A binder that lies across an exposed β-sheet has to cover nonpolar side chains while accommodating the charged and hydrogen-bonding groups among them. The site considered here, on large ribosomal subunit protein uL18 of Anaplasma phagocytophilum, posed this problem across several strands and their adjoining loops.

The target sequence was: MSLFDLKRAERRRRRVRLKLRSLSSIRLSVFKSNRHFYAQLIDDEAGRTVAAASTLESEVLAVASRRVNAGAVKIVAKLLAERISGLDAAYRKFVFDRGSYRYMGVVAAFADELRSLGFEF

The starting design, a helical minibinder of 71 residues, was: SEEEELDAAIADLLAGYEWMVKDFEEEPGDDSMPTIRALQRALRRLLKRSRNPELAARFRELEARARRAAQ

The two are predicted to dock like this:
């Protein structure tokens, strides 16, 4: 990826984040690497992450292999759902900040599972 | 090899760490959840075993960026 492509991707990511904040102060942010999947629920008004889950956790590692898979990310979604459920009810509705990821593969599997557990985004 | 697998695991964790640092730089505020501390601990443990100085340098650069963003 060229330097120009990297700068363009960064500007696009920044622009999407600004638009999402205008719709809600609470956002679900995700990152996928080859081996791990990370999810954070961020309250931008409070300036902190209020819940997080990832494939780094021991409960998920038994399912995860060399690569992130749908089974692993569904467990991440369940862990995140449990952690959000212990918080203020306002945190059950947020915006999805998937960055430059397309809504497919393990990203879609994670989001679909989280929605099936009663979360709105 | 074991050395190649170790370095691949470190590089993968560094990608996750970089993502969190970039988020912190763009939206500075509260400290990150336990996930960032778990990443730092795992990276420190694995980097002690690695013979690849480029990976250690990437980790130190990301730590420095995080500290600057926190000021």
């Amino acid at each position: 990826m060229s330097l120009f492509d990297l700068k363009r991707a960064e500007r696009r990511r920044r622009r999407v984040r600004l638009k999402l904040r205008s719709l809600s102060s609470i956002r679900l942010s995700v990152f996928k690497s080859n081996r791990h999947f990370y999810a954070q629920l961020i309250d931008d008004e409070a300036g902190r992450t209020v819940a997080a889950a990832s494939t780094l956790e021991s409960e998920v590692l038994a399912v995860a292999s060399r690569r992130v898979n749908a089974g692993a990310v569904k467990i991440v979604a369940k862990l995140l759902a449990e952690r959000i459920s212990g918080l203020d009810a306002a945190y059950r509705k947020f915006v999805f900040d998937r960055g430059s990821y397309r809504y497919m593969g393990v990203v879609a599997a994670f989001a679909d599972e989280l929605r099936s557990l009663g979360f709105e985004f | 090899s074991e050395e190649e697998e170790l370095d691949a695991a470190i590089a993968d964790l560094l990608a996750g760490y970089e993502w969190m640092v970039k988020d912190f730089e763009e939206e500075p505020g509260d400290d990150s959840m336990p996930t960032i501390r778990a990443l730092q601990r795992a990276l420190r443990r694995l980097l002690k075993r690695s013979r690849n100085p480029e990976l250690a340098a990437r980790f130190r650069e990301l730590e420095a960026r995080a500290r600057r963003a926190a000021q």

All structures and binding outcomes described here were predicted computationally, and none was measured. Each trial edited the best binder so far, termed the parent sequence, and was compared with it.

## Trial 1: Thr35

T35V was predicted to bind worse and was not kept. Thr35, in the binder's second helix, had rested against target Tyr38. Valine is similar in size but lacks the hydroxyl, so polarity may have mattered, although the variant could not be placed reliably.

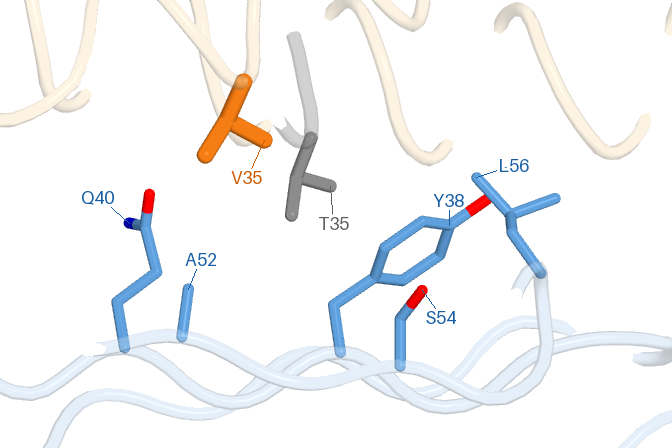
T35V overlaid on the parent's pose near target Tyr38, Ser54 and Leu56, with the old side chain gray, the new one orange and target residues blue. In every panel, a dashed line is a polar contact in that particular model; the text counts only contacts that most of the models share.

## Trial 2: Ala8

The predicted effect of A8R was negative. Ala8, in the binder's first helix, had only grazed target Arg35. Repulsion between the arginines was a plausible cause, but no dependable pose was available to confirm it.

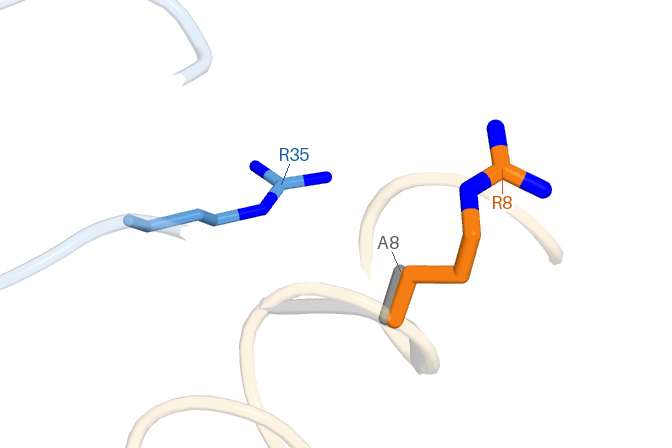
A8R overlaid on the parent's pose beside target Arg35.

## Trial 3: Trp19

W19L made the design less likely to bind, by the model. The binder's indole had covered target Ser29, Val30, Phe31, Tyr38 and Gln40. Leucine may have suited this partly polar patch poorly, though its placement was too uncertain to tell. The starting design remained the parent sequence.

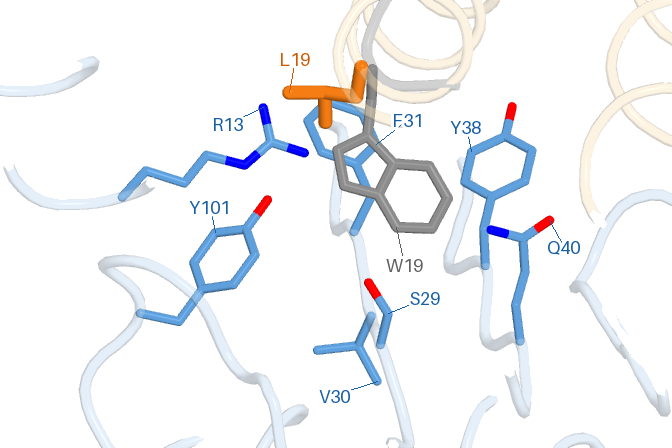
W19L overlaid on the parent's pose near target Phe31, Tyr38 and Gln40.

## Trial 4: Ala15 and Glu27

A15E+E27Y was expected to enhance affinity greatly and became the parent sequence. Binder residue 15 touched target Phe31 before and after. In the binder's loop, Glu27 had formed a salt bridge with target Arg21 but lay near the like charge of Asp44. Tyr27 instead hydrogen-bonded to target Asp44 and lay against Ile42, Gly47 and Arg48.

Nearby, binder Asp31 gained a salt bridge to target Arg48, while binder Asp30 lost a backbone hydrogen bond to target Gly47. Aromatic packing and relief of repulsion probably helped, but the two edits were not separated.

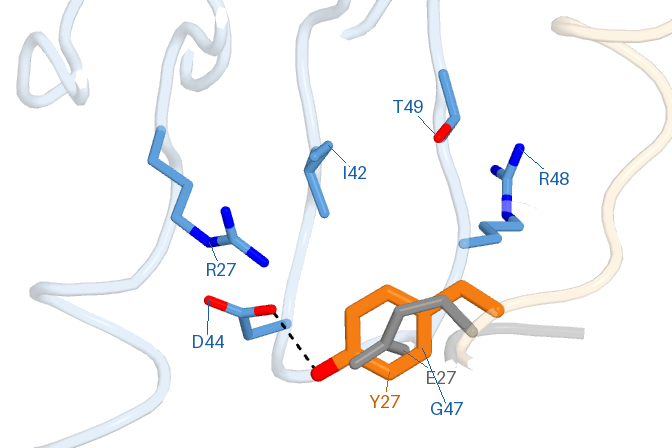
E27Y near target Ile42, Asp44 and Arg48, with the old binder overlaid on the new pose.

## Trial 5: Asp31

D31G was predicted to stabilize the complex and was carried forward. This second-helix position gave up its salt bridge to target Arg48 and its contact with Val50, forming instead a backbone-to-backbone hydrogen bond with target Ala52. Removing the side chain may have let the main chain approach the strand.

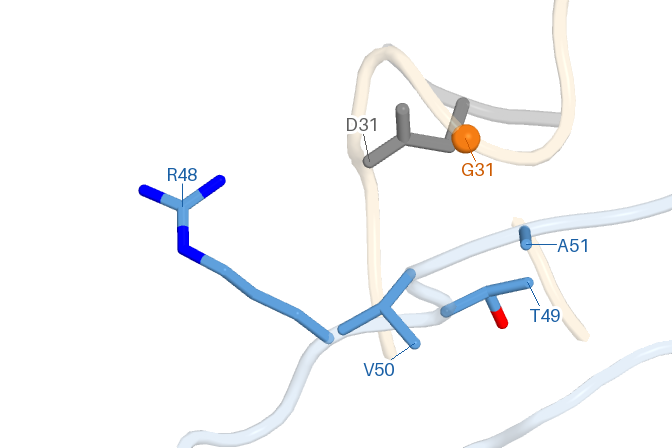
D31G beside target Arg48, Thr49, Val50 and Ala51.

## Trial 6: Gly31

G31L was expected to reduce affinity, so glycine stayed. The bond to target Ala52 disappeared, and leucine found no lasting partner. Binder Thr35 also shifted from target Tyr38 to Ala53 and Ser54, suggesting that the added bulk had displaced the helix.

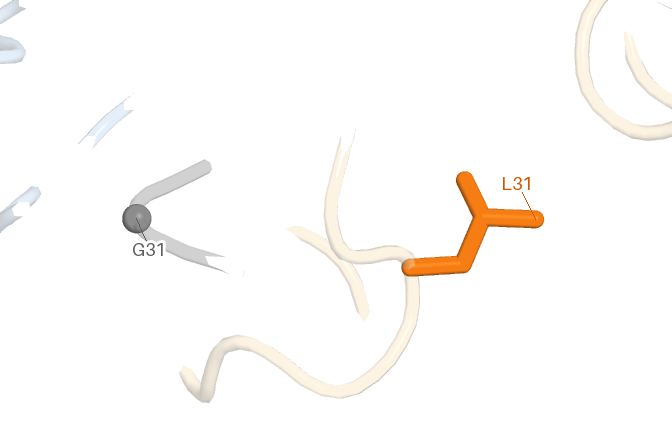
G31L, with the old binder overlaid on the new pose and no target residue near enough to draw.

## Trial 7: Tyr27 and Leu39

Y27V+L39F was predicted to bind far worse and was set aside. Val27 still reached target Ile42, Gly47 and Arg48 but no longer Asp44, while Phe39 met target Tyr38 and Leu56 as leucine had. Binder Asp23 lost its contacts with target Gln40 and Thr49. A smaller loop residue, a bulkier helix residue or both could have been responsible.

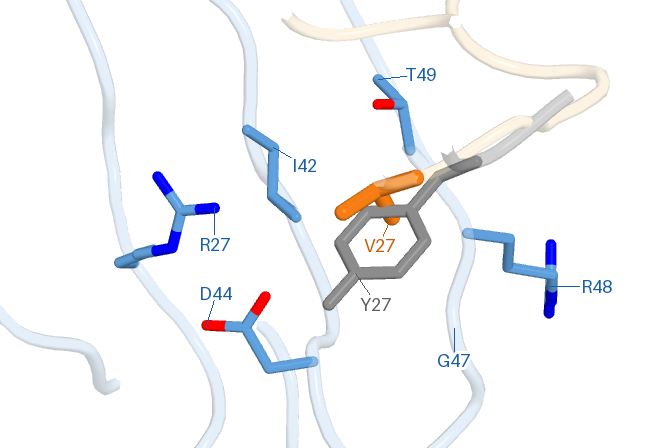
Y27V among target Ile42, Asp44, Gly47 and Arg48.

## Trial 8: Asp23

For D23T the predicted effect was positive, and the edit joined the parent sequence. Asp23, in the binder's first helix, had touched target Gln40 and hydrogen-bonded to Thr49. Threonine hydrogen-bonded to Gln40 and added contact with target Ile42, as suits a side chain bearing both a hydroxyl and a methyl group. Binder Tyr27 also gained hydrogen bonds to target Arg27 and, through its backbone, Thr49, so the loop may have settled more closely.

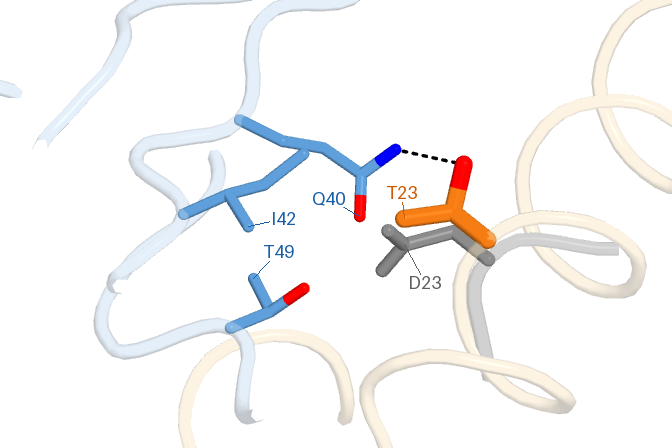
D23T beside target Gln40, Ile42 and Thr49.

## Trial 9: Leu13 and Trp19

L13M+W19E left predicted binding about the same and was not adopted. Met13 preserved the contact with target Leu56, whereas Glu19 kept only Phe31 of tryptophan's target partners. New contacts, from binder Met20 to target Tyr38 and binder Ala38 to target Glu57, may have compensated.

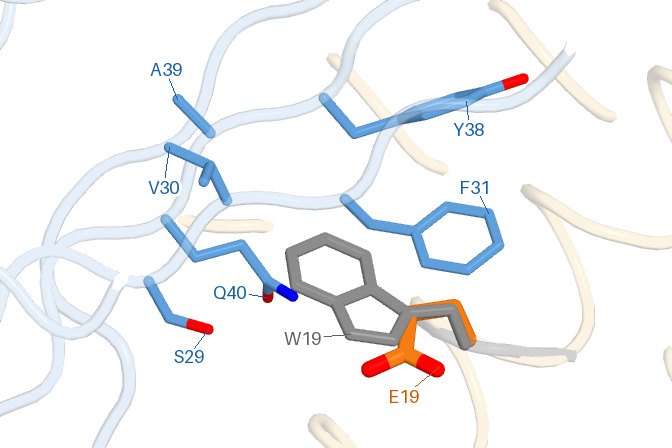
W19E near target Ser29, Phe31, Tyr38 and Gln40.

## Trial 10: Glu15

With E15R, the design was about as likely to bind, by the model, and glutamate was retained. Both side chains leaned on target Phe31, which suggested that the sign of the charge mattered little here.

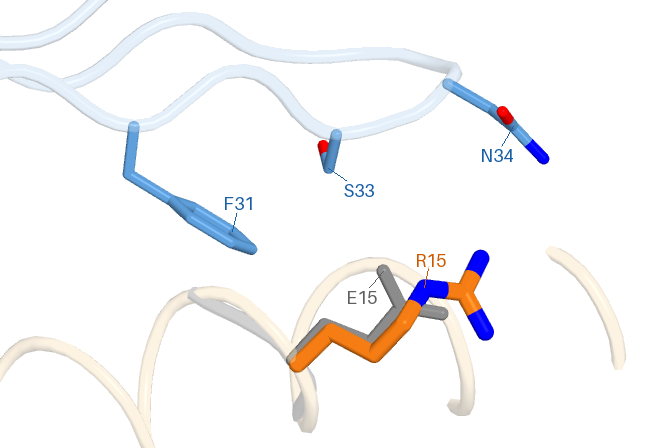
E15R beside target Phe31, Ser33 and Asn34.

## Trial 11: Gly16

G16E was predicted to destabilize the complex severely and was discarded. Gly16, in the binder's first helix, had only brushed target Phe31 and Tyr38. Glutamate pressed against both and hydrogen-bonded to target Ser33 and Tyr38. However, binder Asp12 lost its hydrogen bonds to target Ser33 and Asn34, and binder Glu5 its salt bridge to target Arg35. The new side chain probably crowded a tight space and pushed the helix out of position.

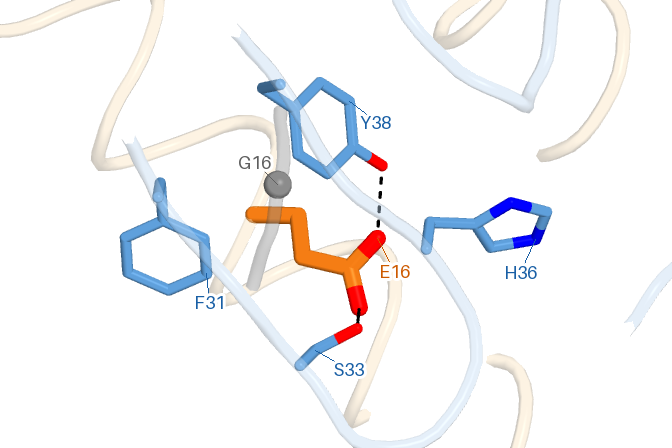
G16E among target Phe31, Ser33, His36 and Tyr38.

## Trial 12: Tyr27

The predicted effect of Y27F was neutral, and tyrosine stayed. Phenylalanine lost the hydrogen bonds to target Arg27 and Asp44 but preserved the ring's packing and the backbone bonds to target Thr49. The hydroxyl therefore appeared dispensable.

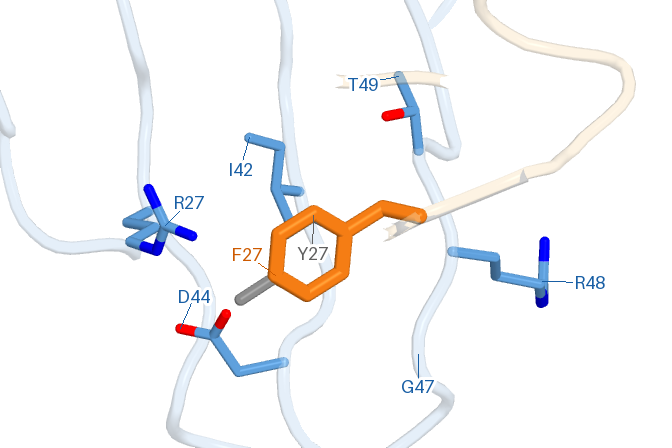
Y27F among target Arg27, Ile42, Asp44 and Thr49.

## Trial 13: Glu5

E5L was expected to leave affinity essentially unchanged and was not kept. The salt bridge to target Arg35 gave way to a glancing contact. Ion pairs exposed to water often contribute little, which may have applied near this end of the binder.

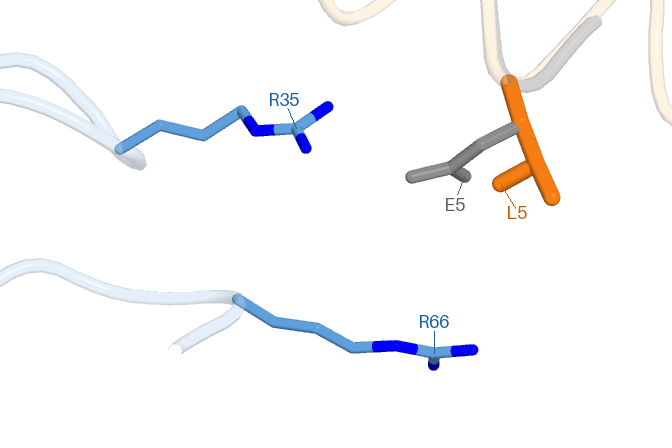
E5L near target Arg35 and Arg66.

## Trial 14: Glu5 and Asp12

E5L+D12N was predicted to bind about as well as the parent sequence, which was retained. The salt bridge to target Arg35 was again absent. Binder Asn12 kept the hydrogen bond to target Ser33 but lost those to the backbone of Asn34 and Arg35. Neither negative charge seemed essential.

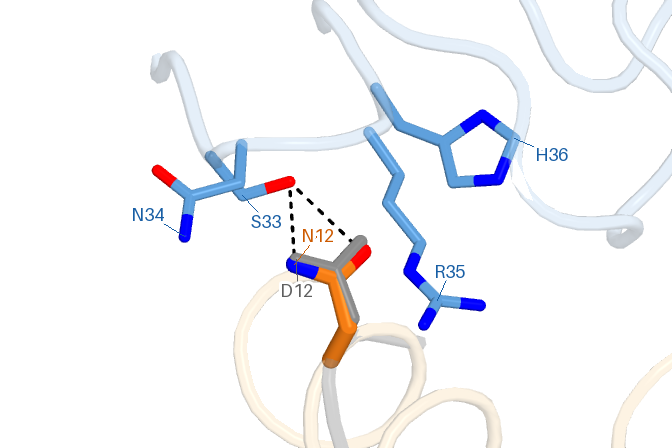
D12N beside target Ser33, Asn34 and Arg35.

## Trial 15: Trp19

W19H had little predicted effect and was not carried forward. Histidine touched only target Phe31, while binder Met20 and Thr35 gained contact with target Tyr38, and Thr35 lost its hydrogen bond to target Glu57. As in trial 9, neighbours may have covered surface vacated by the indole.

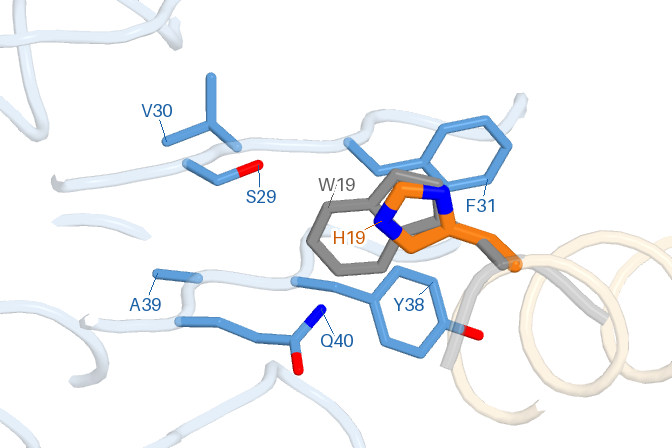
W19H near target Phe31, Tyr38 and Gln40.

## Trial 16: Pro28

P28N was predicted neither to stabilize nor to destabilize the complex appreciably, so proline remained. Pro28, in the binder's loop, had skimmed target Gly47, Arg48 and Thr49. Asparagine formed backbone hydrogen bonds with Gly47 and Thr49, but binder Tyr27 lost its bonds to target Thr49 and Arg27, apparently an even exchange.

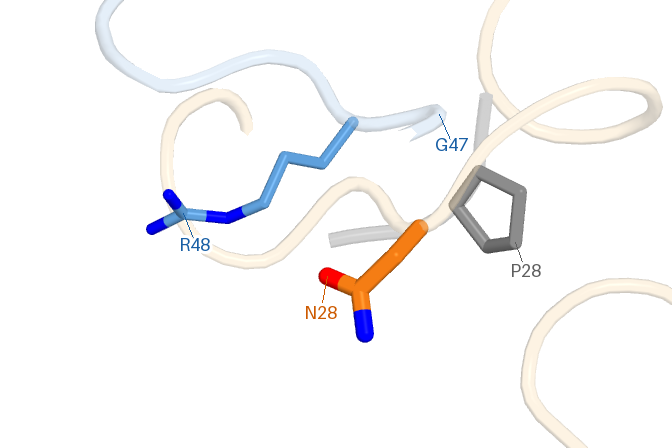
P28N near target Gly47 and Arg48, with the old binder overlaid on the new pose.

## The final design and the target's preferences

The best design overall, from trial 8, carried A15E+D23T+E27Y+D31G. It was predicted to bind far better than the start, and its interface was modelled with confidence.

Its sequence was: SEEEELDAAIADLLEGYEWMVKTFEEYPGDGSMPTIRALQRALRRLLKRSRNPELAARFRELEARARRAAQ

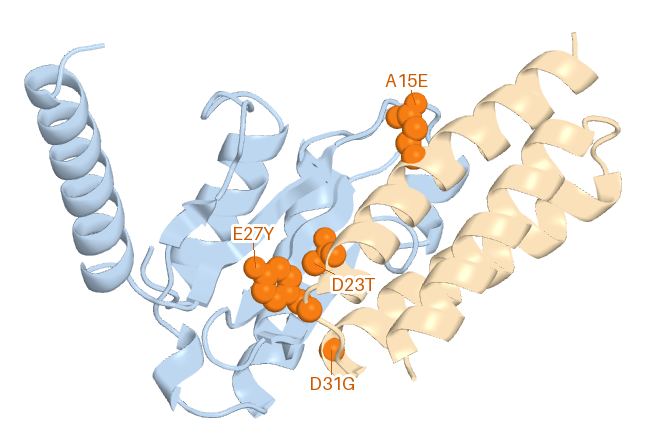
The final complex, with the target pale blue, the binder pale orange and side chains differing from the start shown as orange spheres.

The predictions favored a close fit to the sheet over additional charge pairs. At binder position 27, either tyrosine or phenylalanine served against target Ile42, Asp44, Gly47 and Arg48. Threonine was preferred to aspartate at binder position 23, beside target Gln40 and Ile42. Glycine was favored at binder positions 16 and 31, probably because it allowed close approach. Binder Leu13 and Leu39 supplied nonpolar contact with target Leu56.

Binder Trp19 covered the patch around target Phe31, yet later parent sequences tolerated histidine there, or glutamate together with L13M. Leucine fared worse in the starting design, a difference that the contacts did not explain. Charge at binder positions 5, 12 and 15 appeared flexible. The predictions argued against arginine at binder position 8, valine at 35 and leucine at 31, and most strongly against glutamate at 16 and the combination Y27V+L39F.